# Nanobody variants against a Desulfovibrionaceae ATPase domain

The target was an ATP-binding region ATPase domain protein from Desulfovibrionaceae. The site was a mostly helical surface, with neighbouring loops, that mixed charged and hydrophobic side chains.

Target sequence: MIRKVFETISLPGDSRRLAKDVVEYLGGHLSDPDALHDLDIILTEACANVCRHAYGGAAGRLQVRLTVNTGRYVELEIVDWGKGFAADARFENPGPDSEGGRGLYIMRMLSSDCQVHRRNGENVVFIHKDIGRARWKS

Starting nanobody: EVQLVESGGGLVQPGGSLTLSCAASGFTVSDSLMAWYRQAPGKKRELVAYIHIDGYLRYMKSVKGRFTISRDNAKNSVYLQMNSLRAEDTAVYYCAAYDFADQALYWGQGTLVTVSS

Structure prediction before any mutation:
């Protein structure tokens, strides 16, 4: 089981670079371009949430905690320490008649599980994505 | 005002083909992630396919090779060509658009596809 932490500040350019770095790291483990593309979208949107909502327009810490269970799954925790997160912490699945929704829905759309937690002063978006055994690099 | 209108659903025999259309207004389809979802009775809504802004195509495993998503920017429309249809493809099919700038997901009203002999 592999565990790795990526950190940056919550500015749009820096957060996109962090998302790209995580996807590039996962590209060394996964042979599934669909999974990598889904994870790129997930990371981009989760990091954008931190930039837009966590720190009231200011910059703050942004971490991605990566867990790789080779042959089984990838897990991500997108972590911030901001105080603006509470209104966006709710993960709601908009119905087919919904006029719009928060960005967390696309993360749930492209993952196996997506949860939001507030623990020990941390705001955490947790992502679990099952990756079929044939989709891993040896 | 964002609006997605699906059409092209209907009754079709197993092995048949059907083309679904999604006409969009209030935004430009090439600026969004465009997707098709389906929901069978008593089941969760599931992603069928998406086409990303950069043209990347993604399909669920059970439809790959049988279904094709496409985008016509001039008509501001997205299509789902469904070939070799099976009974398990019976569902209400929804067009969806994800706007990255607003982080908003929009849905159409759905169109029913029934695959039955």
């Amino acid at each position: 089981m592999i565990r790795k932490v990526f950190e940056t500040i919550s500015l749009p350019g820096d957060s996109r670079r962090l998302a790209k770095d995580v996807v590039e790291y996962l590209g060394g483990h996964l042979s599934d371009p669909d999974a990598l593309h889904d994870l790129d979208i997930i990371l981009t949107e989760a990091c954008a949430n931190v930039c837009r909502h966590a720190y009231g327009g200011a910059a703050g810490r942004l971490q991605v905690r990566l867990t790789v269970n080779t042959g089984r799954y990838v897990e991500l925790e997108i972590v911030d320490w901001g105080k603006g997160f509470a209104a966006d912490a709710r993960f709601e699945n908009p119905g087919p008649d919904s006029e719009g929704g928060r960005g967390l829905y696309i993360m749930r759309m492209l993952s196996s599980d997506c949860q939001v937690h507030r623990r020990n002063g941390e705001n955490v978006v947790f992502i679990h994505k099952d990756i079929g055994r044939a989709r891993w690099k040896s | 005002e964002v609006q997605l209108v699906e059409s092209g659903g209907g009754l079709v025999q197993p092995g048949g083909s059907l083309t679904l259309s999604c006409a969009a207004s209030g935004f430009t389809v090439s600026d969004s992630l465009m997707a098709w979802y389906r929901q069978a009775p008593g089941k969760k809504r599931e992603l069928v396919a998406y086409i990303h802004i950069d043209g990347y195509l993604r399909y669920m495993k059970s439809v790959k090779g049988r279904f094709t998503i496409s985008r016509d920017n001039a008509k501001n429309s997205v299509y789902l060509q469904m070939n070799s249809l099976r009974a398990e493809d019976t569902a209400v099919y929804y067009c969806a658009a994800y706007d990255f700038a607003d982080q908003a997901l929009y849905w159409g009203q759905g169109t029913l596809v029934t695959v039955s002999s």

All structures and binding effects described here were computed, and none was measured. Residues are numbered sequentially along each chain, without an antibody numbering scheme. Each variant was made from, and compared with, the incumbent, meaning the best design up to that point.

## p.Tyr50Glu

Replacing the binder's CDR2 Tyr50 with glutamate is expected to hurt badly. The tyrosine had hydrogen-bonded to target His37 and Asp38 and rested against Ile41 and Leu110. The variant could not be placed reliably on the target, plausibly because it gave up the ring and brought a negative charge toward target Asp38.

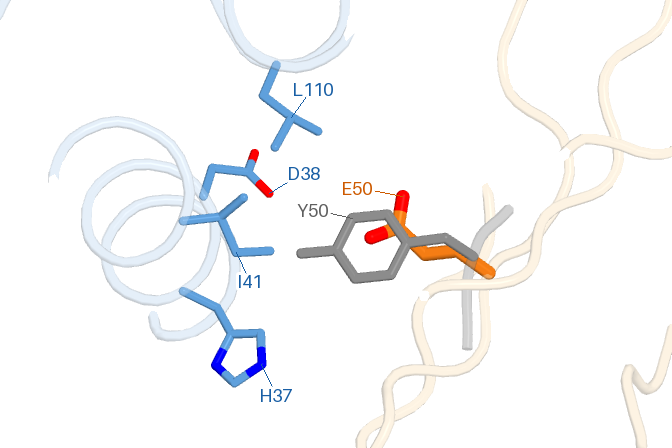
The p.Tyr50Glu site with target His37, Asp38, Ile41 and Leu110, showing the old side chain in gray, the new in orange and target residues in blue. These views use one predicted model apiece and draw its polar contacts as dashes; some don't hold up in repeat predictions, and the text doesn't count them.

## p.Asp54Glu

Lengthening CDR2 Asp54 to glutamate is expected to hurt severely. The aspartate had only grazed target His37, yet no dependable complex emerged after this charge-preserving mutation. The contacts did not explain so large an effect.

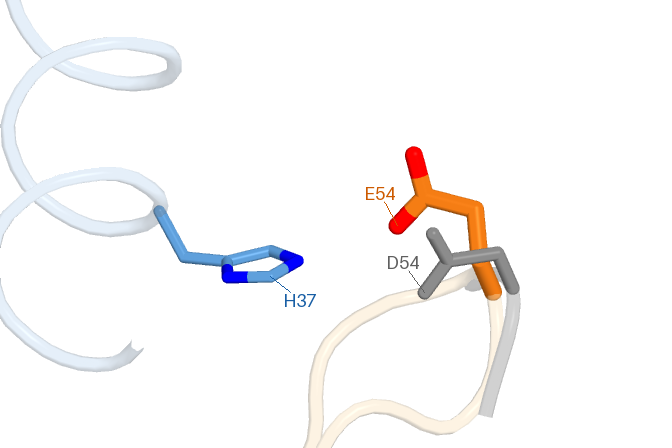
The p.Asp54Glu mutation beside target His37.

## p.Leu57His

Histidine in place of CDR2 Leu57 is expected to hurt. The leucine had made marginal contact with target Asp34, too little to explain why the variant's binding mode became uncertain.

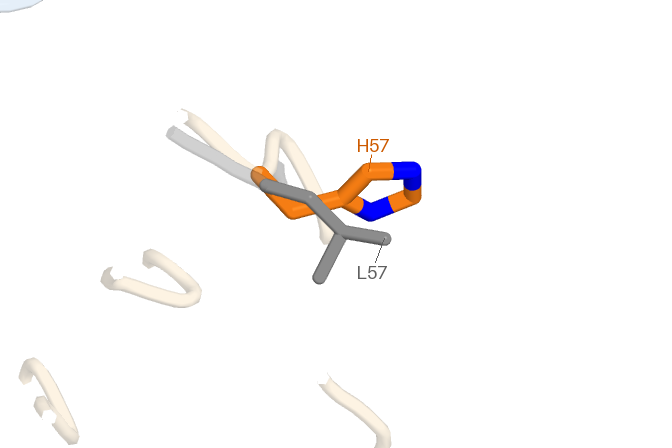
The p.Leu57His mutation, with no target residue near enough to draw.

## p.Tyr98Val

In CDR3, changing Tyr98 to valine is expected to hurt greatly. The tyrosine had hydrogen-bonded to target Glu45 and lain against both that residue and Ile106. Valine lacks the hydroxyl and the reach, which probably explained why no convincing complex was found. The starting design remained the incumbent.

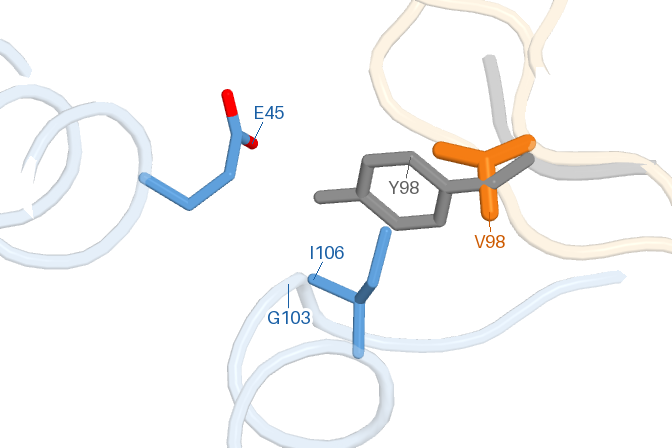
The p.Tyr98Val variant laid onto the earlier design's pose, with target Glu45, Gly103 and Ile106.

## p.Asp102Ser

Serine at CDR3 position 102, formerly aspartate, is expected to help. Where the aspartate had brushed target Gly101, the serine made a backbone hydrogen bond to target Arg102. A small neutral residue may have let the two loops settle together more easily. Binder Gln103 lost its hydrogen bond and packing with target Arg52, and binder Tyr106 left target Glu99, but the variant still became the incumbent.

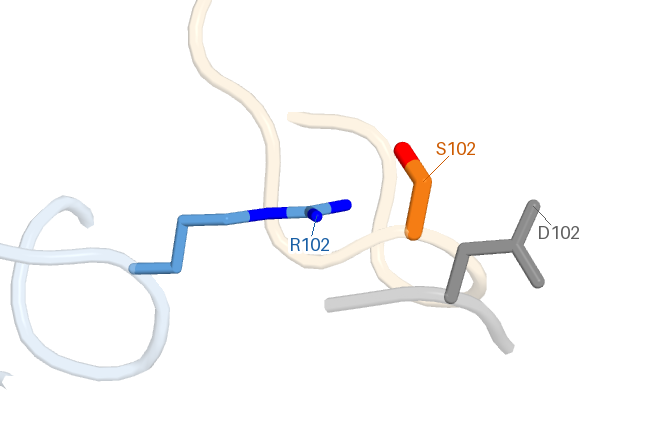
The p.Asp102Ser mutation with target Arg102.

## p.Arg58Lys

Exchanging CDR2 Arg58 for lysine is expected to hurt substantially. The arginine had lain against target Asp34 and Asp38, forming a salt bridge with the latter, close to the like charge of target Lys129. Lysine kept the charge, but the variant had no trustworthy placement. In this setting, arginine's longer reach or broader hydrogen bonding may have mattered.

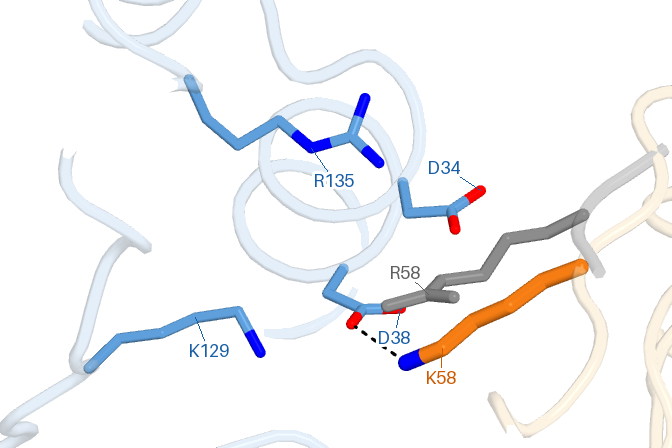
The p.Arg58Lys mutation among target Asp34, Asp38, Lys129 and Arg135.

## p.His52Asp, p.Arg58Lys and p.Ala104Met

Together, p.His52Asp and p.Arg58Lys in CDR2 and p.Ala104Met in CDR3 are expected to help. Binder His52 had leaned on target His37 and Ile41, whereas Asp52 hydrogen-bonded to His37. Binder Lys58 kept arginine's contacts, including the salt bridge to target Asp38. Binder Met104 just reached target Gly101, where alanine had made no lasting contact.

Elsewhere, binder Tyr50 lost its hydrogen bond to target His37 and its packing with Ile41, and binder Lys64 lost a salt bridge to target Asp34. All three mutations were carried forward, and none could be credited alone. The effect of lysine at 58 evidently depended on the accompanying changes.

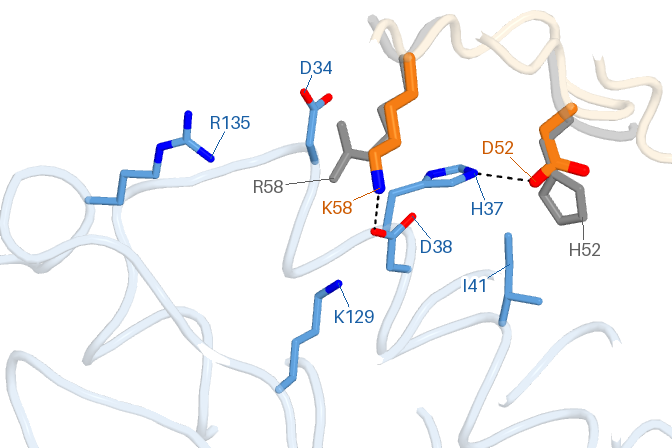
The p.Arg58Lys and p.His52Asp mutations with target Asp34, His37, Asp38, Ile41, Lys129 and Arg135.

## p.Tyr56His

A histidine at CDR2 Tyr56 is expected to hurt. It retained a hydrogen bond to target Asp34 and contact with His37, but lost tyrosine's hydrogen bonds to the backbone of target Pro33 and Asp34, along with the packing against Asp34. The shorter side chain probably could not span all these partners.

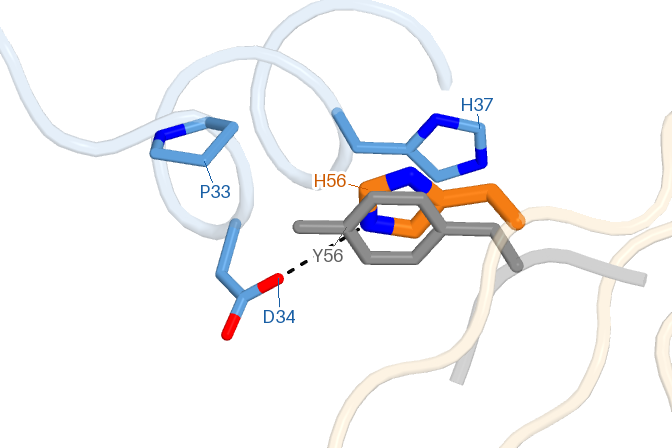
The p.Tyr56His mutation with target Pro33, Asp34 and His37.

## p.Tyr50Met

Putting methionine at binder Tyr50 is expected to hurt heavily. In the incumbent, the ring sat against target His37 and Leu110, and the residue hydrogen-bonded to Asp38. The variant yielded no reliable complex. Taken with the glutamate result, this suggested that neither polarity nor hydrophobicity alone could replace a hydroxyl-bearing ring.

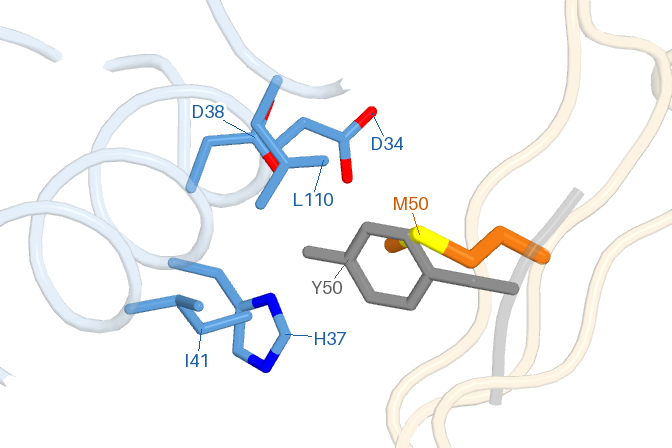
The p.Tyr50Met mutation with target Asp34, His37, Asp38, Ile41 and Leu110.

## p.Leu57Arg

Changing binder Leu57 to arginine is expected to help. Like leucine, arginine only skimmed target Asp34, but the salt bridge between that aspartate and binder framework Lys64 returned. Extra positive charge may have suited this acidic patch in a way that mostly neutral histidine had not, although Arg57 formed no salt bridge itself. This variant became the incumbent.

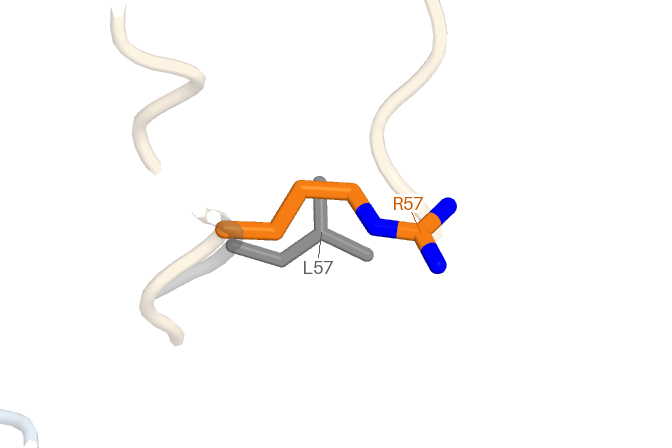
The p.Leu57Arg mutation, with no target residue within drawing distance.

## p.Phe100Pro

Proline in place of CDR3 Phe100 is expected to hurt sharply. Phenylalanine had pressed against target Ile41 and Glu45, while proline scarcely met Glu45 and Arg52. Binder Tyr98 also lost contact with target Tyr105, although binder Gln103 gained packing against target Arg52. Losing the aromatic surface was a likely cause, and proline's constrained backbone may have reshaped the loop.

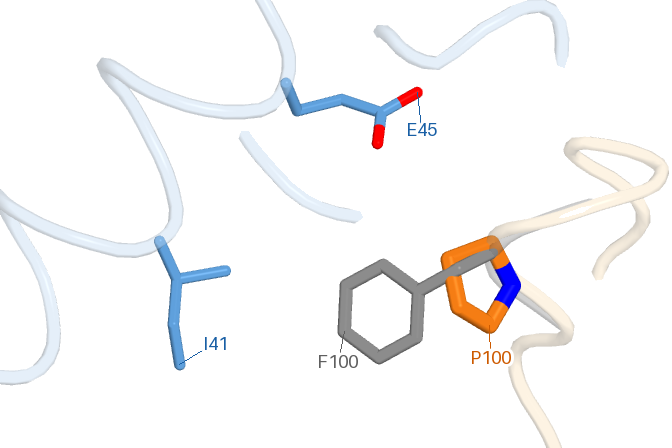
The p.Phe100Pro mutation with target Ile41 and Glu45.

## p.Asp52His, p.Arg57Ile and p.Ala101Asp

The combination of p.Asp52His and p.Arg57Ile in CDR2 with p.Ala101Asp in CDR3 is expected to hurt badly. Binder Asp52 had hydrogen-bonded to and rested on target His37, Arg57 had been peripheral, and Ala101 had lacked a steady partner. The variant's placement was uncertain. It removed two previously accepted residues, but the damage could not be assigned to any one mutation.

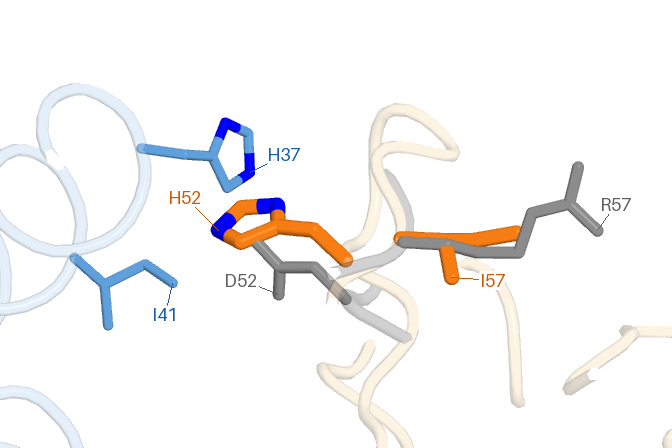
The p.Asp52His and p.Arg57Ile mutations with target His37 and Ile41.

## p.Gln103Tyr

Swapping CDR3 Gln103 for tyrosine is expected to hurt. Glutamine had hydrogen-bonded to target Asn49 and fitted against target Gly103. Tyrosine instead bonded to and lay along target Arg52. The new partner apparently did not compensate, perhaps because the slimmer amide fitted better between the target's helix and loop.

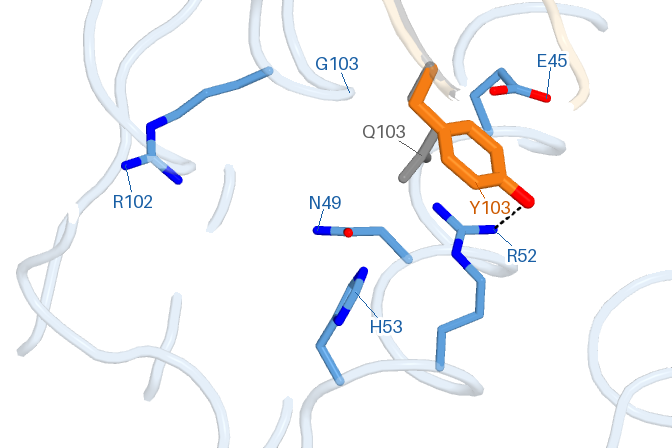
The p.Gln103Tyr mutation with target Glu45, Asn49, Arg52, His53, Arg102 and Gly103.

## p.Asp52Tyr

At binder position 52, going from aspartate to tyrosine is expected to hurt severely. The ring contacted target His37 and Ile41, but the hydrogen bond to His37 disappeared. Binder Tyr56 and Gln103 gained contacts with target Pro33 and Arg52, respectively, while binder Leu33 and Tyr98 lost theirs with target Ile106 and Tyr105. The added bulk may have shifted the nanobody away from that hydrophobic patch.

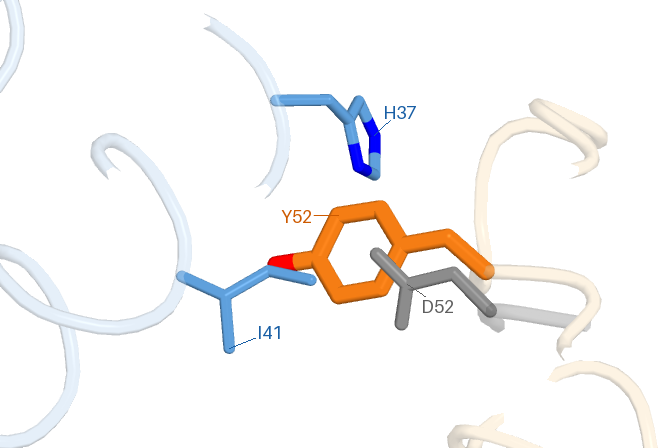
The p.Asp52Tyr mutation with target His37 and Ile41.

## p.Asp54Ile, p.Tyr98Leu and p.Met104Asp

Introducing p.Asp54Ile in CDR2 alongside p.Tyr98Leu and p.Met104Asp in CDR3 is expected to hurt greatly. Binder Tyr98 had hydrogen-bonded to target Glu45 and nestled against Glu45, Tyr105 and Ile106. Binder Met104 had also rested on target Tyr105, while Asp54 had hardly reached target His37. No credible complex emerged. Mutations at 54 and 98 had each been damaging alone, so either position could have contributed, as could the new charge at 104.

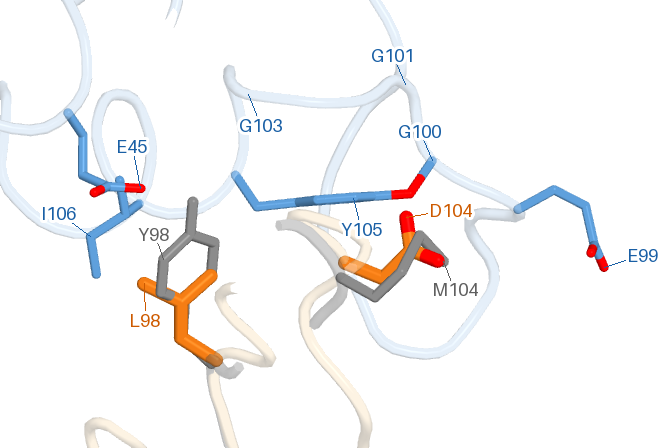
The p.Tyr98Leu and p.Met104Asp mutations laid onto the earlier design's pose, with target Glu45, Glu99, Gly100, Gly101, Gly103, Tyr105 and Ile106.

## The final design

The best design carried p.His52Asp, p.Leu57Arg, p.Arg58Lys, p.Asp102Ser and p.Ala104Met. Relative to the start, this set is expected to help greatly, and its interface was predicted with confidence.

Final sequence: EVQLVESGGGLVQPGGSLTLSCAASGFTVSDSLMAWYRQAPGKKRELVAYIDIDGYRKYMKSVKGRFTISRDNAKNSVYLQMNSLRAEDTAVYYCAAYDFASQMLYWGQGTLVTVSS

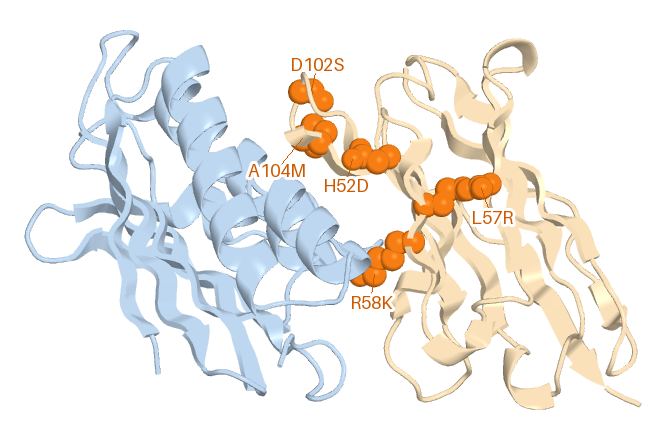
The whole final complex, with the target in pale blue, the binder in pale orange and side chains that differ from the start as orange spheres.

## What this target wants from a binder

The predictions favored aromatic residues at the core of the interface. Binder Tyr50, Tyr56 and Tyr98 combined packing with hydrogen bonds to target Asp38, Asp34 and Glu45, respectively, and binder Phe100 covered target Ile41 and Glu45. Binder Leu33, Tyr37, Met104, Leu105 and Trp107 met the hydrophobic surface of target Pro96, Tyr105, Ile106 and Met109, though none was tested alone.

Around that core, the favored binder had a short hydrogen-bonding aspartate at 52 facing target His37, glutamine at 103 facing target Asn49, and a small neutral serine at 102. It placed positive residues at 57, 58 and 64 near target Asp34 and Asp38.

The predictions argued against giving up the core tyrosines or phenylalanine, and against tyrosine's bulk at binder positions 52 and 103. They also cautioned against assuming that conservative mutations are safe: glutamate at 54 was strongly disfavored, and lysine at 58 was accepted only alongside other changes.